Side-chain changes in a nanobody directed at a lamiid squalene cyclase domain protein

The nanobody covered a largely helical patch of its target, a squalene cyclase N-terminal domain-containing protein from lamiids. Aromatic and aliphatic side chains made up much of this surface, with an aspartate among them and loops along the border. Every structure and every shift in binding reported here was computed from modelled interfaces, and none was measured.

Target sequence, possibly one domain of the full protein: MDDGRITISAYDTAWIALIEDVNGSDNPQFPSSLQWIIDNQLPDGSWGEAHFCPYDRLLNTLACVIALKSWTTHEDKIAEGIAIIKTLLDMCKLENVESMICGFEVIFPALLERARNLGIEIPSDTPFVKEICAARDLKFERCSNRSKISLVCASREKL

Starting nanobody: EVQLVESGGGLVQAGGSLRLFCAASGFTFSLNIMAWLRQAPGKRREWVALIGFKGSTTYADSVKDRFTISRDNAKNTVSLQMNSLKPEDTAIYFCARSDLNLDTLWGQGTQVTVSS

In silico complex, binder last:
């Protein structure tokens, strides 16, 4: 029974770690979040909870790799994370889409773009990635065609 | 249009409690990190509490164990329960969101004044 455990999401922690200190350029605002990432890489190079779900593990690991790369730190951990991401992509199949968290089709392409901008090389020509990006594009098309909620969709497009 | 509207501020005696609310509209609330920041007169803005997509929370040391951030994705609201308030907590409190590009949007703020 672990009801007393603090709920810590590697995904959330990675995004928190990316926030810059307003007063000290090139320093994280929340250095303990970055330290958590450094301290909690799993033996296989990934990040996430012990219960394995390839979609969750993929999101958690990619986000943590992005956080470490953004701060140009721990290149050995980054390399291990990139290697396991390639394996996790092969495990993610479209027939298992019910295992995906809500919003995966927006989050995952956004993480891929951020990784690309940081020079992180991740295979993006797979059928899984193509289908997820197509689902994202279709969702944006539907939002653009809606009347009074197009402001909501425009905000998401600016992401 | 994207909006963050804070409410619940006011005057309270030291040792008292206050609950702030933030109503969000114009963006996909569940895909954004939400936060509370504050700015006291003559001081720099500081973060107070932050809550992530999956509910992970982080607090400034000065408010830890006294303040609780929570979010309600069904109502598109973020709240900050503030207990054991001190005069040092006197500030304008801002609701904020950070999207997937780390672009941060702020509300106009709500004043909290803690008298001794």
């Amino acid at each position: 029974m672990d009801d007393g455990r603090i709920t810590i999401s590697a995904y959330d922690t990675a995004w928190i770690a990316l926030i810059e200190d307003v007063n000290g350029s090139d320093n994280p605002q929340f250095p303990s979040s970055l330290q958590w990432i450094i301290d909690n890489q799993l033996p296989d190079g990934s990040w996430g909870e012990a219960h394995f779900c390839p979609y969750d593990r993929l999101l958690n690991t990619l986000a943590c790799v992005i956080a470490l790369k953004s701060w140009t730190t721990h290149e050995d951990k980054i390399a291990e994370g990139i290697a396991i991401i390639k394996t996790l992509l092969d495990m993610c199949k479209l027939e298992n889409v019910e295992s995906m968290i809500c919003g995966f089709e927006v989050i995952f392409p956004a993480l891929l773009e951020r990784a690309r901008n940081l020079g992180i090389e991740i295979p993006s020509d797979t059928p899984f990635v193509k289908e997820i990006c197509a689902a994202r594009d279709l969702k944006f098309e539907r939002c653009s065609n809606r009347s009074k909620i197009s402001l909501v969709c425009a905000s998401r497009e600016k992401l | 249009e994207v909006q963050l509207v804070e409410s619940g501020g006011g005057l309270v005696q030291a040792g008292g409690s206050l609950r702030l609310f933030c109503a969000a509209s114009g963006f996909t609330f569940s895909l954004n990190i939400m936060a509370w920041l504050r700015q006291a007169p003559g001081k720099r803005r500081e973060w107070v509490a932050l809550i992530g997509f999956k509910g992970s929370t982080t607090y400034a040391d000065s408010v830890k164990d006294r303040f609780t951030i929570s979010r309600d994705n069904a109502k598109n609201t973020v709240s900050l329960q503030m207990n054991s308030l001190k005069p040092e907590d006197t500030a304008i409190y801002f609701c904020a969101r950070s999207d997937l590009n780390l672009d941060t949007l702020w509300g106009q703020g709500t004043q909290v004044t803690v008298s001794s």

Of the binder's three binding loops, CDR1 rested on target W15, V106 and I107, CDR2 hydrogen-bonded to target S9 and D12, and CDR3 laid leucines against target W15 and its neighbours. The framework reached target N23, Q29 and F30. Each mutant was made from, and compared with, the best design so far, called the incumbent. Residues below belong to the binder unless marked as the target's.

L100E, in CDR3, was predicted to bind worse. The leucine had rested against target W15 and A110, whereas the glutamate mutant could not be placed with confidence. A charge was probably a poor match for that nonpolar site, and L100 was retained.

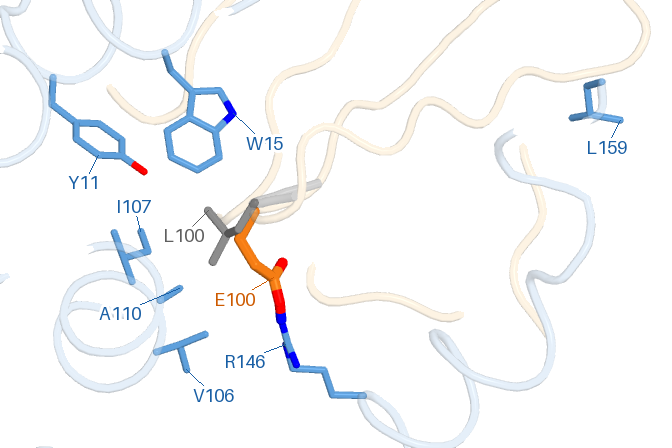
L100E near target W15, I107 and A110, with the old side chain in gray, the new one in orange and target residues in blue. The close-ups each come from a single predicted structure, whose polar contacts are dashed; some don't hold up in repeat predictions, and the text doesn't count them.

T28D in CDR1, combined with L100G, ranked lower. T28 had made no stable contact, and the mutant had no reliable binding orientation. Glycine removed the side chain that had covered target W15 and A110, a plausible cause, although the effects of the two changes could not be separated.

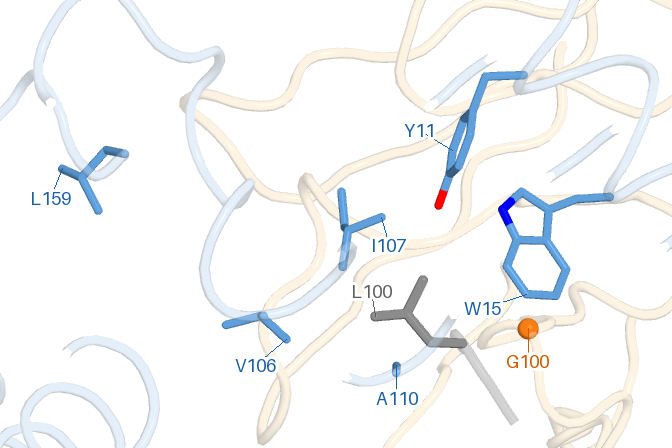
L100G beside target W15, V106 and A110.

L102I, also in CDR3, was a poorer predicted binder. Leucine had packed against target W15, L18 and R114, but isoleucine kept no lasting hold on the target. New contacts elsewhere did not compensate: L37 met target V22, F53 met target I107, and the R45 backbone hydrogen-bonded to target N23. Isoleucine is similarly hydrophobic but branches closer to the backbone, so shape appeared to matter here.

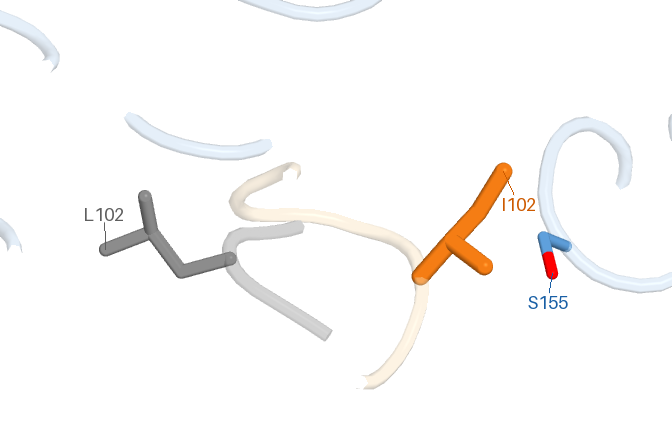
L102I near target S155, with the old binder superimposed on the new pose.

The CDR3 change D99S made binding less likely, by the model. D99 had no persistent partner on the target, yet the serine mutant's placement was uncertain. The contacts did not explain this; the aspartate may have helped shape the loop bearing L100 and L102.

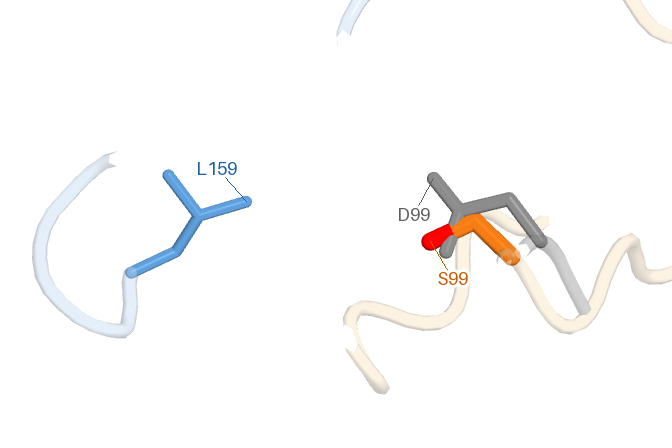
D99S with target L159.

G26R in CDR1, together with L102K, was predicted to bind worse. G26 had not engaged the target steadily, whereas L102 had lain against target W15, L18 and R114, and no dependable complex emerged for the mutant. Lysine might be unwelcome between nonpolar side chains and an arginine, but either change could have contributed.

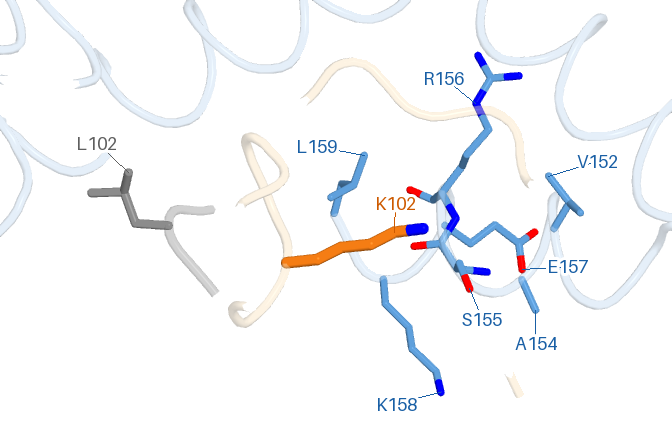
L102K superimposed on the earlier design's pose, near target S155, R156 and E157.

L31V in CDR1 with F53M in CDR2 ranked about level with the incumbent. The shorter valine kept target I107 but lost target V106. Methionine preserved the packing on target Y11 and the backbone hydrogen bond to target D12, and also reached target I107. The loss and gain may have cancelled, and the starting design remained the incumbent.

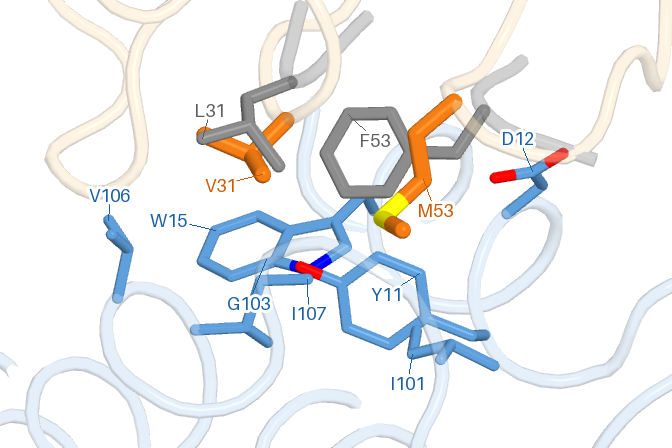
L31V and F53M among target Y11, D12, V106 and I107.

S56W, in CDR2, was a far poorer predicted binder. Serine had hydrogen-bonded to the backbone of target S9 and, through both side chain and backbone, to target D12. The model found no convincing placement for the mutant, suggesting that a bulky indole could not replace a hydroxyl in this close polar network.

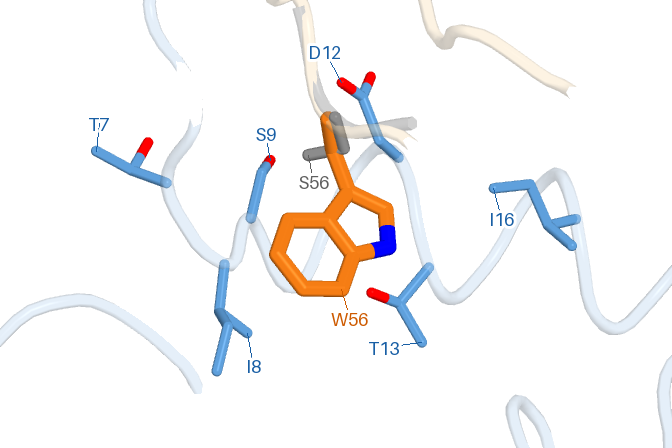
S56W beside target I8, S9, D12 and T13.

K54E, in the same loop, was predicted to bind better. Like lysine, glutamate packed against target S9 and D12 and bonded to the latter through its backbone. It added a hydrogen bond to target S9 and packing on target Y11, while W106 met target V22. These gains apparently outweighed the cost of a negative charge close to target D12, and the mutant became the incumbent.

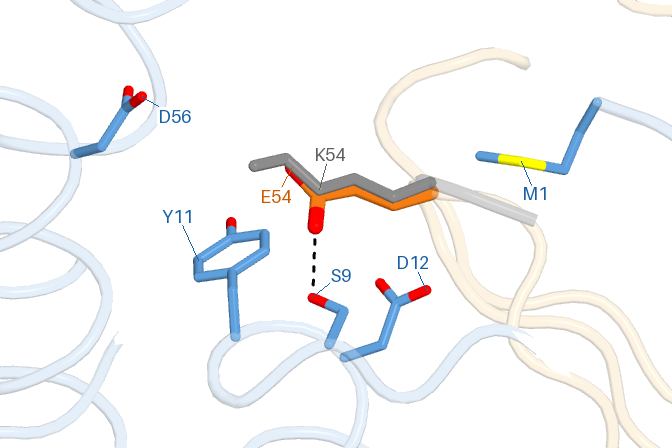
K54E with target S9, Y11 and D12.

G52A, also in CDR2, ranked higher. Glycine had only grazed target D12, whereas alanine packed against both target D12 and I16. The binder shifted on the surface, and E54 lost its packing on target S9 while keeping the hydrogen bond. The added methyl group probably filled a small gap, and A52 was carried forward with E54.

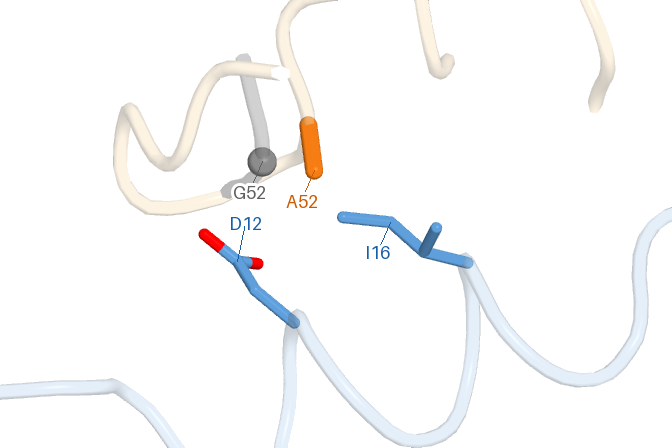
G52A next to target D12 and I16.

F53M on its own left predicted binding essentially unchanged. Methionine reproduced the ring's packing against target Y11 and W15, the backbone bond to target D12 persisted, and E54 again packed against target S9. Either large nonpolar side chain seemed adequate, and the incumbent kept F53.

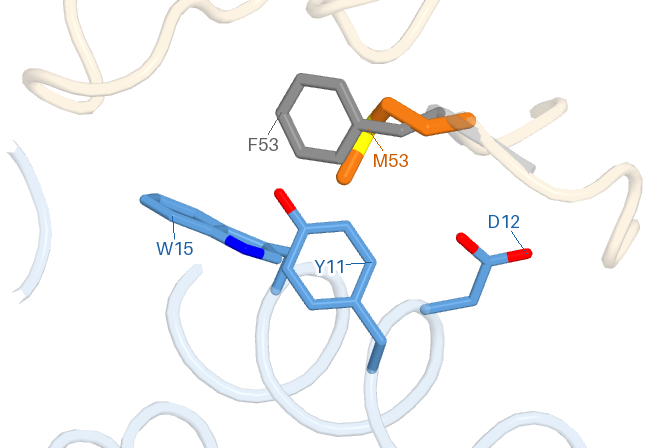
F53M with target Y11, D12 and W15.

E54N ranked far lower. Asparagine retained the packing and backbone bond at target D12 but lost the hydrogen bond to target S9 and the contact with target Y11. Neighbouring G55 also lost its backbone bond to target D12. Being one carbon shorter, asparagine probably lacked the necessary reach, and removing the like charge did not make up for it.

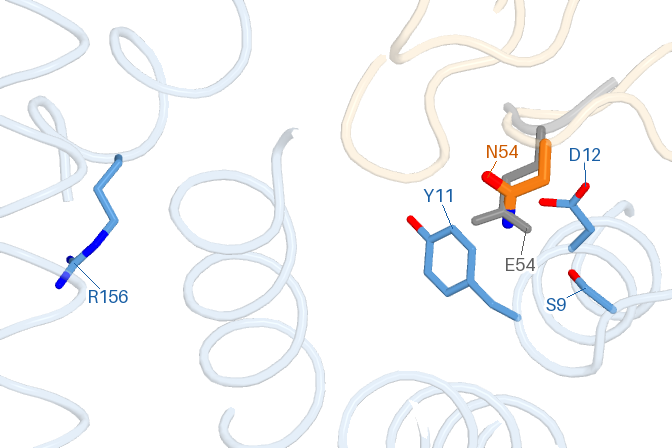
E54N near target S9, Y11 and D12.

E54Q paired with S56N was a better predicted binder. Glutamine, as long as glutamate but neutral, kept the contacts with target S9, Y11 and D12 without the charge repulsion. It also packed against target S9, K158 and L159 and hydrogen-bonded to the backbone of target L159. N56 gave up serine's side-chain bond to target D12, but bonded to the backbone of target T7 and S9 and added packing on target I8 and S9. Both amides plausibly suited this polar edge, though neither was tested alone, and both entered the incumbent.

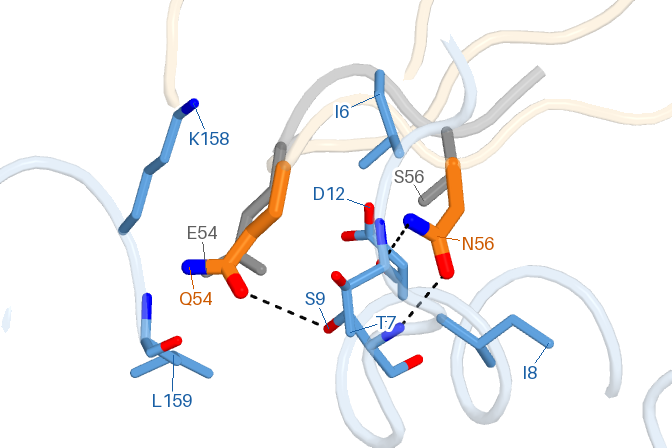
E54Q and S56N among target T7, I8, S9, D12, K158 and L159.

With G26T, in CDR1, the nanobody was far less likely to bind, by the model. Neither residue touched the target consistently, but L100 in CDR3 lost a contact with target I107. Glycine allows backbone angles that threonine disfavours, so an indirect effect on loop shape was possible.

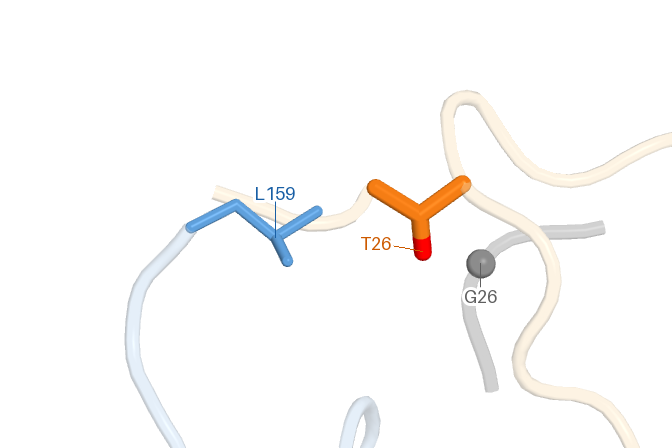
G26T with target L159.

G26R, this time alone, was predicted to bind far worse. Arginine found no stable partner, and L100 lost its packing against target A110. Direct contacts explained neither result at position 26, but the cost of two such different side chains suggested that the loop depended on glycine, which was retained.

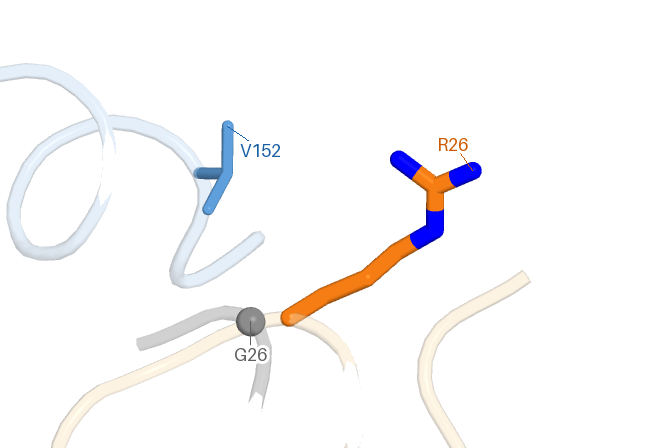
G26R with target V152.

S98I, in CDR3, ranked about the same as the incumbent. Serine had made no regular contact, and isoleucine merely brushed target I19. T58 gained packing on target I16 as L50 lost it, and framework W47 lost a hydrogen bond to target Q29. The contacts seemed to have been redistributed without net benefit, and the change was not kept.

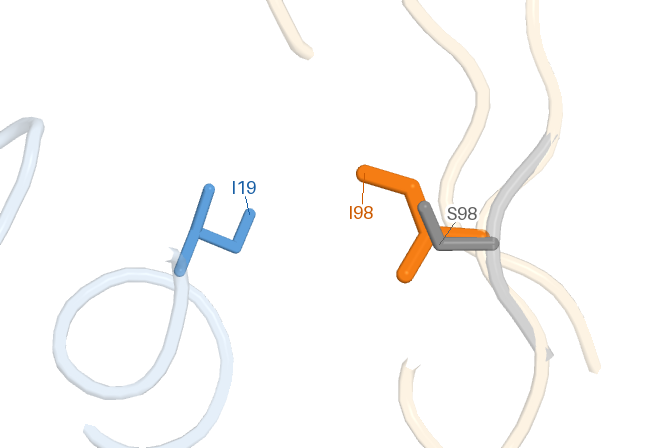
S98I beside target I19.

L31M, in CDR1, gave a poorer predicted binder. Leucine had lain against target V106, I107 and L151, while methionine kept only target V106 and added target G103. A new hydrogen bond from R44 to the backbone of target N23 did not offset this. Since valine had also held target I107, a branched side chain may have fitted this hydrophobic patch better, and L31 stayed.

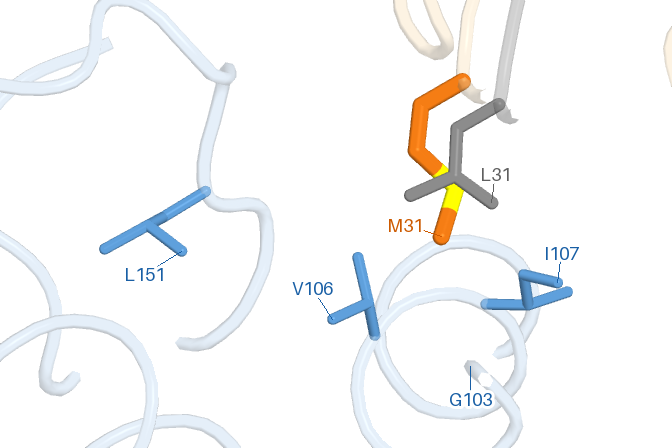
L31M among target G103, V106, I107 and L151.

T58A, in CDR2, was more likely to bind, by the model. Threonine had packed against target F30 alone, whereas alanine met both target I16 and F30. W47 also exchanged its hydrogen bond to target Q29 for one to the backbone of target E20. A smaller side chain without a hydroxyl probably settled more easily on this nonpolar surface, and the change was kept.

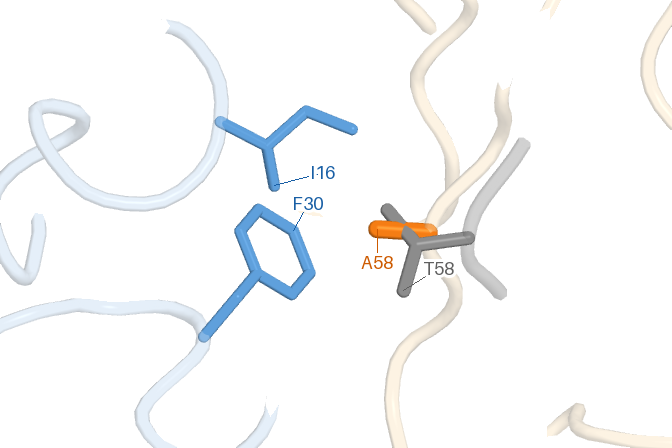
T58A beside target I16 and F30.

That mutant was the best design overall. It differed from the start by G52A, K54Q, S56N and T58A, all in CDR2, ranked far higher than the starting nanobody, and had a confidently predicted interface.

Final nanobody: EVQLVESGGGLVQAGGSLRLFCAASGFTFSLNIMAWLRQAPGKRREWVALIAFQGNTAYADSVKDRFTISRDNAKNTVSLQMNSLKPEDTAIYFCARSDLNLDTLWGQGTQVTVSS

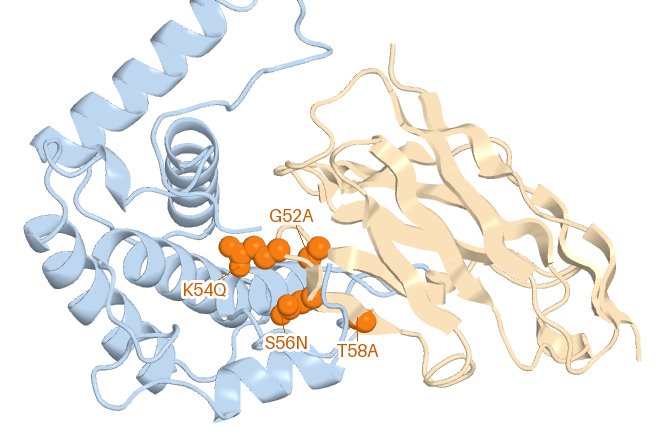
The final complex, with the target in pale blue, the binder in pale orange and the side chains that differ from the start as orange spheres.

Overall, the predictions favoured a binder whose CDR2 backbone, from position 53 to 56, hydrogen-bonded to target D12. Around that anchor they favoured alanine at 52 and 58 against target I16, phenylalanine or methionine at 53 against target Y11 and W15, glutamate or glutamine at 54 to hydrogen-bond with target S9, and a compact polar residue at 56. The hydrophobic side of the interface rested on leucines at 100 and 102 around target W15, a branched aliphatic residue at 31 on target I107, and the unvaried W47 and L50 on target F30. The predictions argued against charge at 100, isoleucine and possibly lysine at 102, the shorter asparagine at 54, a bulky ring at 56 and methionine at 31. They also favoured keeping G26 and D99, although neither held the target directly.